# Fitting a nanobody to an ArsR family regulator

A tyrosine on one helix, with a leucine and an isoleucine nearby, marked a greasy patch on the ArsR family transcriptional regulator from Thermotomaculum hydrothermale. That patch and its polar surroundings were the site for a 120-residue nanobody. Nothing was measured in the lab: all structures and binding effects here were computed predictions.

Target: MYNQFIKNKVKVMSELNWIRAKEFAKIAKVFSTPLRVYIVGLLEKREYSVGELAETLGIKMPTLSKHLSILRDEGIVKVRKDAQTSYYSCECTCLSTFHSCAISIAKKSLEERKKISEI

Starting nanobody: QVQLQESGGGLVQAGGSLRLSCAASGSDHRPPIMGWYRQAPGKQRELVAAIDRLGSADYANSVKGRFTISRDNAANTVYLQMNSLKPEDTAVYYCNVKIFNEDGYLEQYWGQGTQVTVSS

Computed backbone of the complex, before any changes:
């Protein structure tokens, strides 16, 4: 009875951690592509029309549509239509926190490589 | 393929000015990031200035206040106005553009370089 209780509690915690890991991995995969990071960075500041995004990014509409679809399907951005124009905006504002962490990791890695090259 | 045509380098006395330009051609893409790097003899290539299509610019600390980057989006041309030149600015200056590929990664292209020499 005691061992069954402990095993059940550990199983629940393990499944919850796996679910959280899977959801984090899905979001991280979206942001493994620099263009999508750049798009979300723009959209965190203000709403953009699809035409403005294409012009700002210097890319063709099929390429932009592909990456916007990925971002929208994961719930990172949303679209609204006003007449014939689609406008995109960011659903959340947490990318700046993610950027700060990623930059901190990159800085530490560069400093470690610099120390190695000085040997 | 993107082709870069640089102009405007040369010899100038300290305190003088030069204006570099670089036109990008041979691609339907409009580069989201254009800029200038420089390399002095015996040194690594370093960023001088970069500018995005919205006009947001970034500068090396050594050139802030003296150099101004600008771009003409219609002409796909980037400019570097270099004022108050110092002998330390002597280097080969390279135009650089960055373009997103279909997979969303930046690919970069380099000009041939133009010599800037500042005599004391």

Numbering is sequential along each chain, with no antibody scheme. A script chose the swaps, making each mutant from the best design so far, the incumbent.

## The hydrophobic patch and its rim

The R53W, F100Y mutant was predicted to be a far worse binder than the starting design. The binder's Arg53 had formed a salt bridge with target Glu55, while its Phe100 lay against target Leu35, Tyr38 and Ile59. No reliable pose emerged. Losing the charge or pushing a hydroxyl into the patch could each have been responsible.

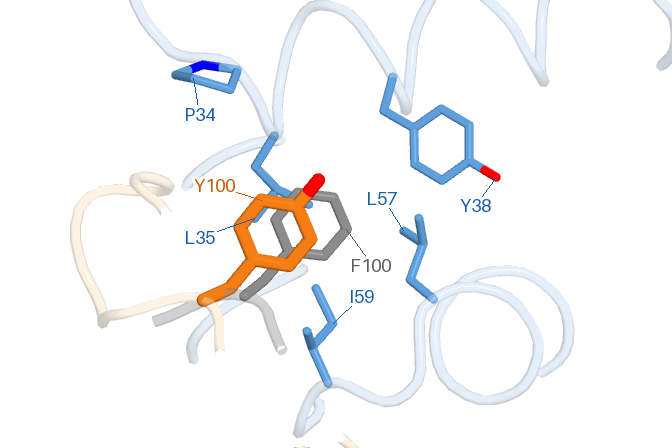
F100Y near target Leu35, Tyr38 and Ile59, with the old side chain gray, the new one orange and target residues blue. These views use one predicted model apiece and draw its polar contacts as dashes; some don't hold up in repeat predictions, and the text doesn't count them.

The R30K, E102D mutant was expected to gain affinity and became the incumbent. Binder position 30 traded a salt bridge with target Glu55 for a backbone hydrogen bond to target Gly58. The shorter Asp102 kept a backbone bond to target His67 and added a hydrogen bond to target Thr63. The binder's His29 also settled against target Ile59 and Lys60, suggesting a better-seated CDR1 loop.

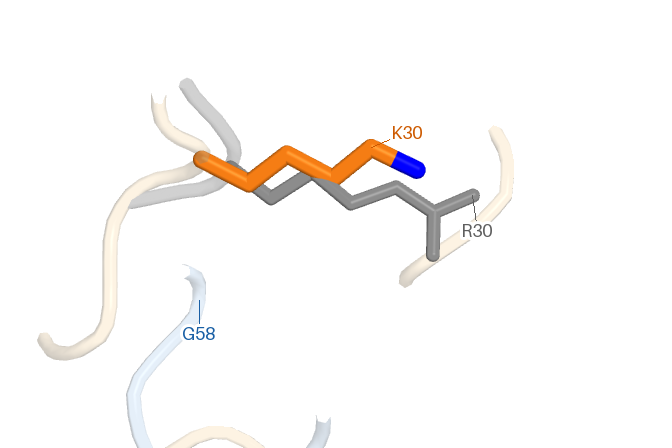
R30K beside target Gly58, with the old binder overlaid on the new pose.

I33Y with F100K was predicted to weaken binding greatly. The binder's Ile33 had only grazed target Tyr38, whereas Phe100 had covered the hydrophobic patch. The mutant found no convincing placement. Burying a charged lysine was a plausible cause, though the bulkier Tyr33 may have contributed.

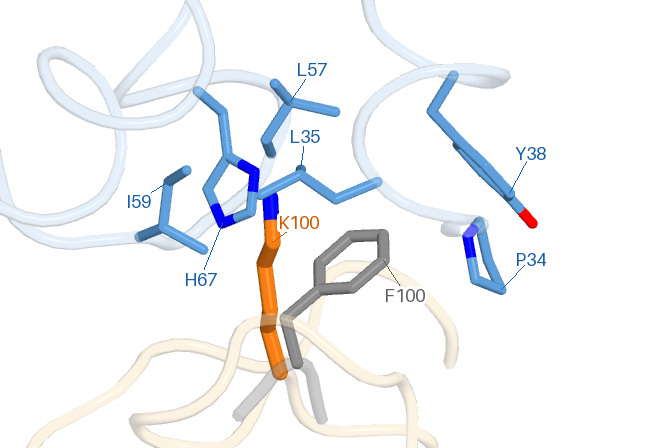
F100K overlaid on the earlier pose, near target Leu35, Tyr38 and Ile59.

## Where CDR1 and CDR3 met the target

Checked in silico, H29R with G104F looked like a major downgrade. The binder's His29 had hydrogen-bonded to the backbone of target Lys60, and its Gly104 had paired backbone to backbone with target Leu35. Such a close approach probably left little room for a ring, but there was no trustworthy pose to inspect.

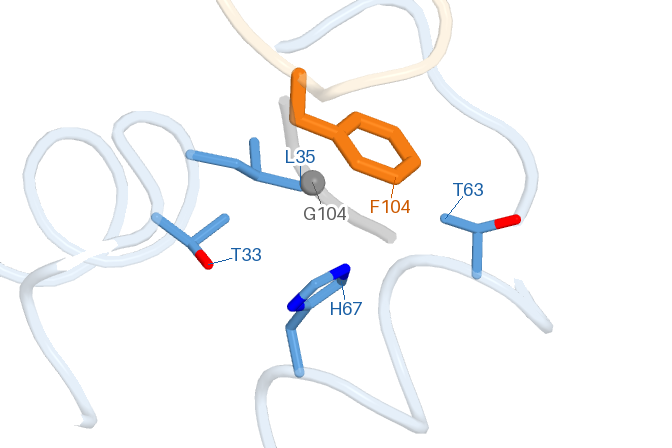
G104F among target Thr33, Leu35, Thr63 and His67.

With K30L and D102H, the nanobody was modelled as binding more loosely. Its Leu30 preserved the contacts with target Gly58, and His102 kept the bonds to target Thr63 and His67 while leaning on Thr63 and Lys66. The contacts did not explain the decline, though losing an acid near target Lys66 may have mattered.

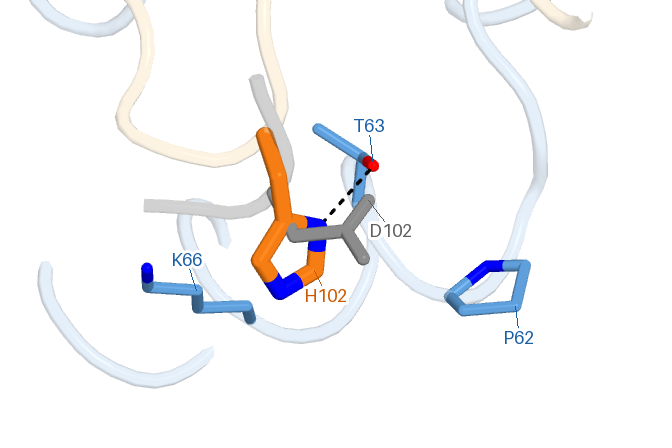
D102H beside target Pro62, Thr63 and Lys66.

As a result of D28N and G104W, much predicted affinity was lost. The binder's Trp104 pressed against target Thr33, Leu35, Ile59 and Thr63, but the backbone bond to Leu35 disappeared and the pose shifted. Binder residues 28 and 29 both let go of target Lys60. The added bulk seemed to have pried CDR1 away.

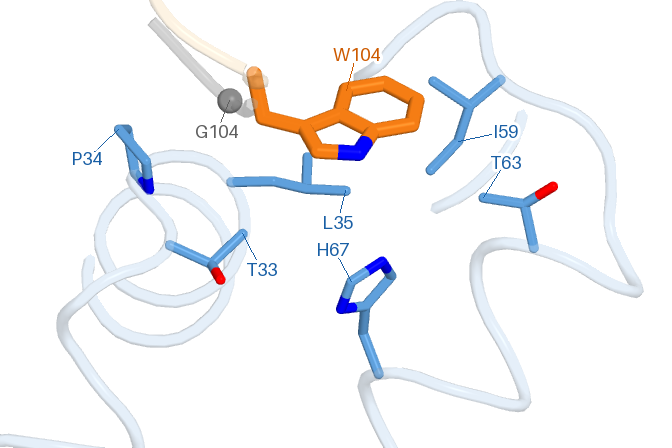
G104W near target Thr33, Leu35, Ile59 and Thr63, with the old binder overlaid on the new pose.

The F100M, L106I mutant looked like a far worse binder in the predictions. Met100 retained target Tyr38 and Ile59 but lost Pro34 and Leu35, while the binder's Ile106 merely brushed Tyr38. The binder's Asp103 took over Gly104's bond to target Leu35 and abandoned its salt bridge with target Lys66. A flat ring may have been needed to hold CDR3 in register.

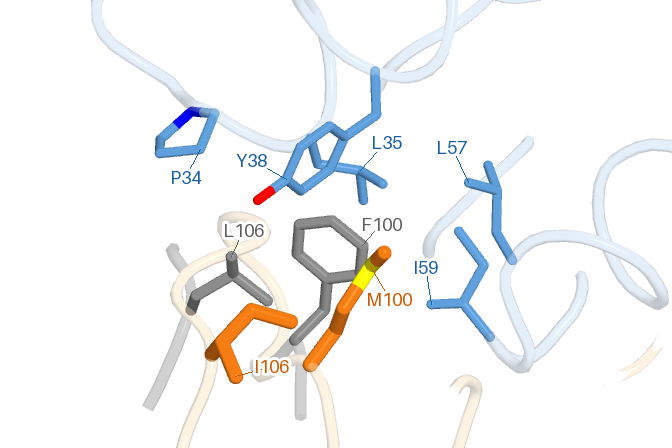
F100M and L106I with target Pro34, Leu35, Tyr38 and Ile59.

The D28R, L106K mutant was expected to lose a great deal of affinity. The binder's Asp28 had rested on target Lys60, and its Leu106 had lacked a steady partner. No dependable pose remained, perhaps because extra positive charge suited this lysine-bearing surface poorly.

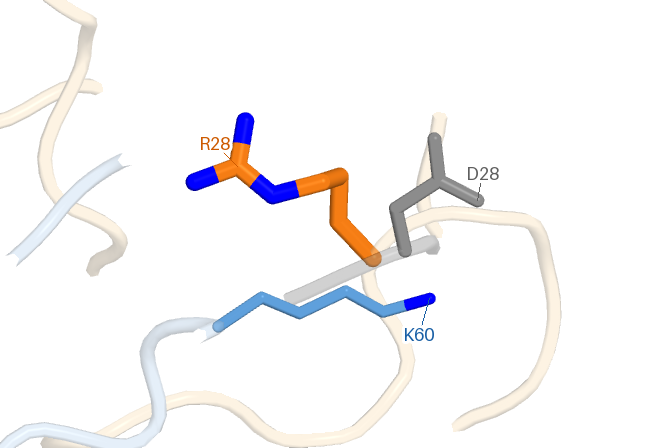
D28R overlaid on the earlier pose, beside target Lys60.

## From target Glu55 to His67

P32V with L54R was predicted to strengthen binding, and both swaps were carried forward. The binder's Val32 sat on target Leu57 and its Arg54 on target Thr56, just as their predecessors had. Elsewhere, its Asp102 gained a backbone hydrogen bond to target Lys66. A subtle reseating was possible, but the contacts singled out neither swap.

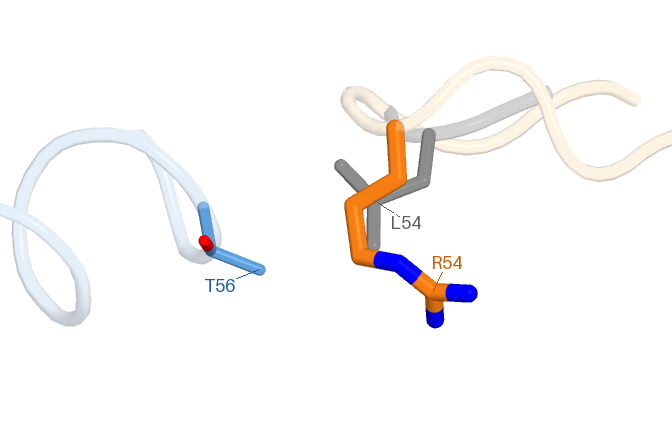
L54R beside target Thr56.

On computation, D28S with D102L looked like a downgrade. Binder position 28 skimmed target Lys60 before and after. Leu102, however, lost the hydrogen bonds to target Thr63, Lys66 and His67, suggesting that this polar corner had little use for a greasy side chain.

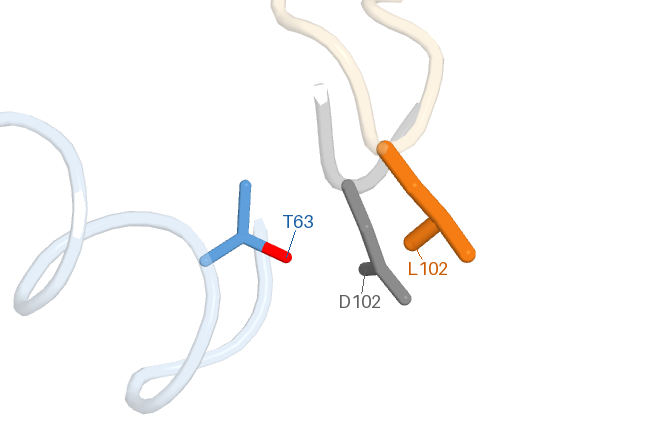
D102L beside target Thr63.

With K30T and Y105L, the nanobody was modelled as binding about as well as the incumbent, which stayed in place. Its Thr30 kept the backbone pairing with target Gly58 and added a hydrogen bond there, while Leu105 largely withdrew from target Pro34. The effects may have cancelled, or both may have been small.

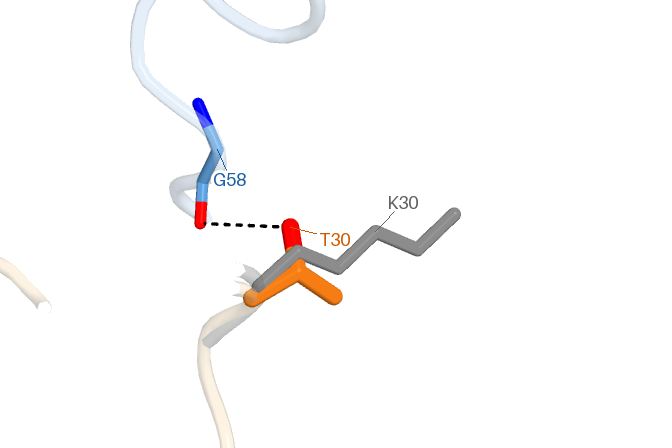
K30T beside target Gly58.

Predicted affinity fell as a result of D28H and F100L. The binder's His28 made fuller contact with target Lys60, but Leu100 exchanged target Leu35 for Leu57. As with methionine at 100, the binder's Asp103 replaced Gly104 as the partner of target Leu35 and lost its salt bridge. The repeat suggested that hydrophobicity alone could not stand in for phenylalanine's shape.

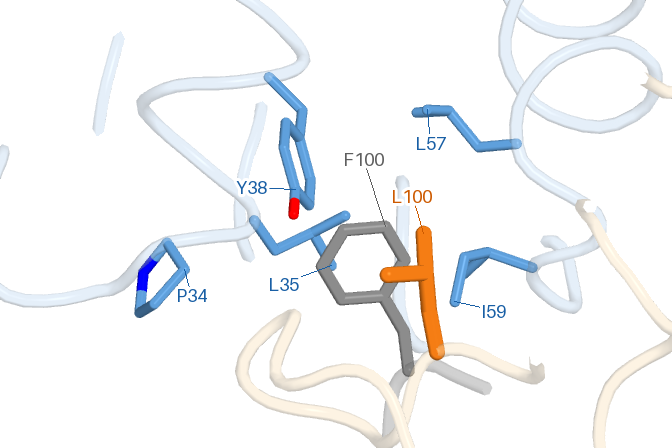
F100L among target Leu35, Tyr38, Leu57 and Ile59.

The D28S, R53Q mutant was computed to be a far worse binder. Ser28, like the aspartate before it, hardly met target Lys60. The binder's Arg53 had held target Glu55 by both charge and backbone while lying across Thr56 and Gly58. Shorter, neutral glutamine made only glancing contact, the likelier source of the loss.

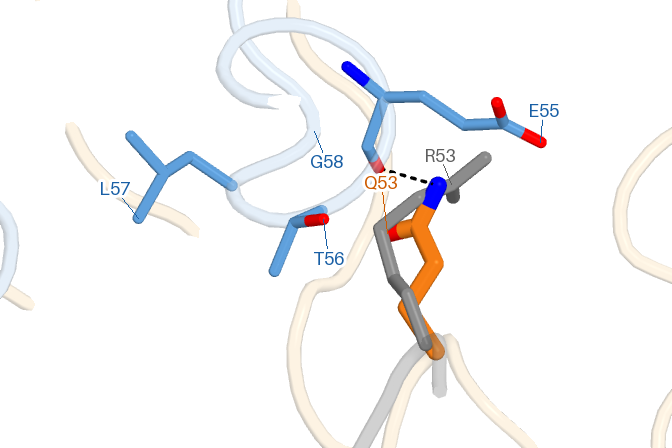
R53Q with target Glu55, Thr56, Leu57 and Gly58.

## Around target Lys60 and Pro34

The H29Q, G104I mutant was expected to lose affinity heavily. The binder's His29 had nestled against target Ile59, Lys60 and Thr63, with Gly104 bonded to target Leu35. No credible pose survived. Removing the ring, crowding the backbone with a branched side chain, or both could have done it.

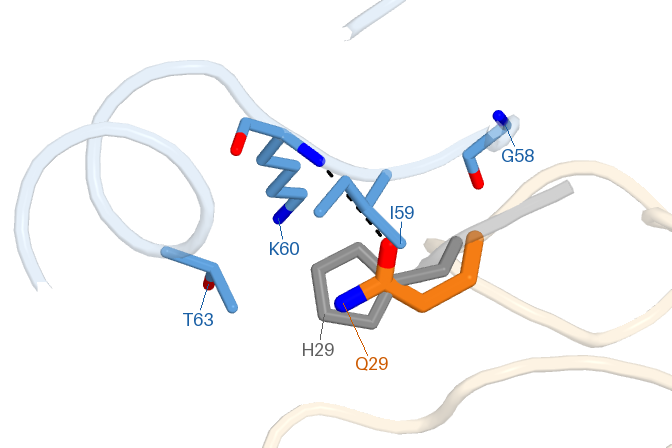
H29Q near target Ile59, Lys60 and Thr63.

H29N with G104E was predicted to weaken binding sharply. The same contacts were at stake, and again the complex could not be placed with confidence. Every replacement for the binder's Gly104 had fared badly whatever its chemistry, which pointed to size or backbone shape, although none was tested alone.

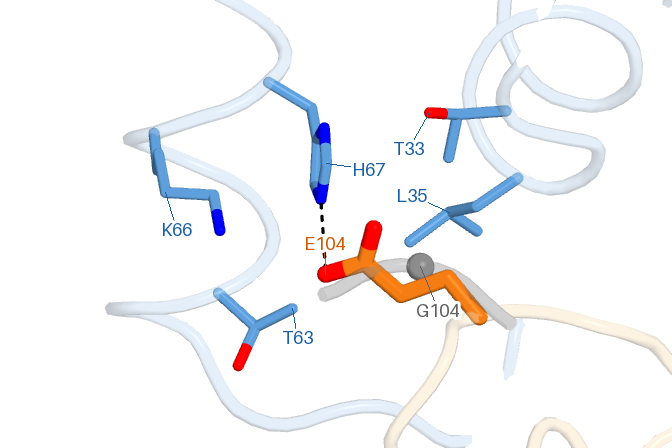
G104E among target Thr33, Leu35, Thr63, Lys66 and His67.

Checked in silico, D28Y with Y105N looked like an upgrade and became the incumbent. The binder's Tyr28 lay against target Lys60, which aspartate had scarcely reached, and its His29 gained a hydrogen bond to target Thr63. Asn105 gave up most of the contact with target Pro34. A ring along the lysine's hydrocarbon stem may have outweighed that loss.

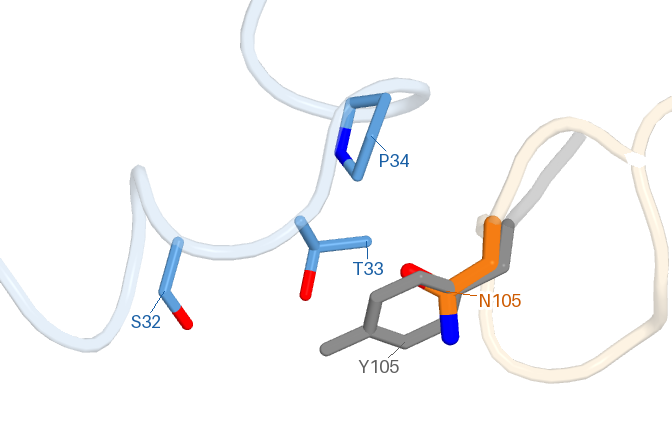
Y105N beside target Ser32, Thr33 and Pro34.

With H29Y and V32P, the nanobody was modelled as binding far more loosely. The restored Pro32 still met target Leu57, but Tyr29 held none of histidine's contacts. The binder's Lys30 traded its backbone bond to target Gly58 for a salt bridge with Glu55, and its Phe100 lost target Ile59. Tyrosine may have been too large for histidine's niche.

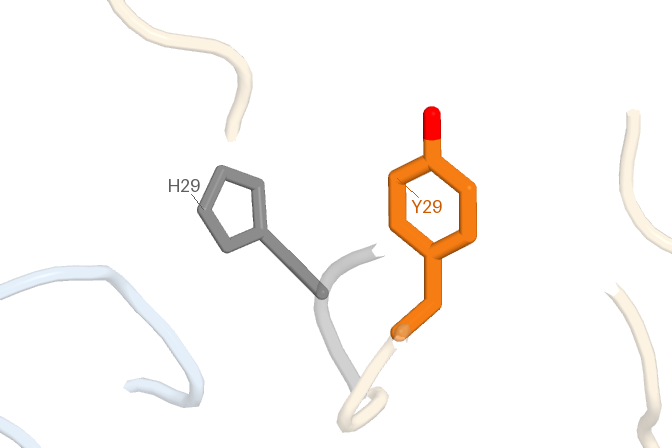
H29Y, with the old binder overlaid on the new pose.

## The interface as a whole

The best design carried D28Y, R30K, P32V, L54R, E102D and Y105N. It was predicted to bind far better than the start, with a confidently modelled interface.

Final nanobody: QVQLQESGGGLVQAGGSLRLSCAASGSYHKPVIMGWYRQAPGKQRELVAAIDRRGSADYANSVKGRFTISRDNAANTVYLQMNSLKPEDTAVYYCNVKIFNDDGNLEQYWGQGTQVTVSS

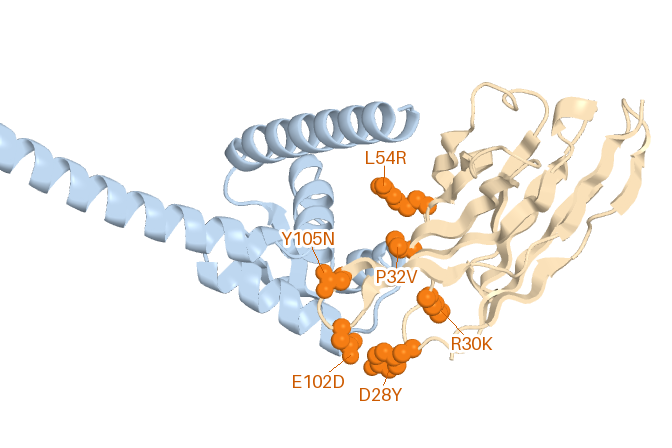
The final complex, with the target pale blue, the binder pale orange and side chains that differ from the start as orange spheres.

Because swaps came in pairs, preferences at single positions remained inferences. In CDR3, the predictions favored phenylalanine at 100 over target Leu35, Tyr38 and Ile59, glycine at 104 for a close backbone approach, and aspartates at 102 and 103 facing target Thr63 and Lys66. In CDR2, they favored arginine at 53 against target Glu55. In CDR1, they favored histidine at 29, backbone pairing between position 30 and target Gly58, and possibly tyrosine at 28 along target Lys60.

Binder positions 30 and 105 appeared more forgiving of side-chain changes. The predictions argued against any side chain at 104, substitutes for the binder's His29, Arg53 or Phe100, and removing the acid at 102.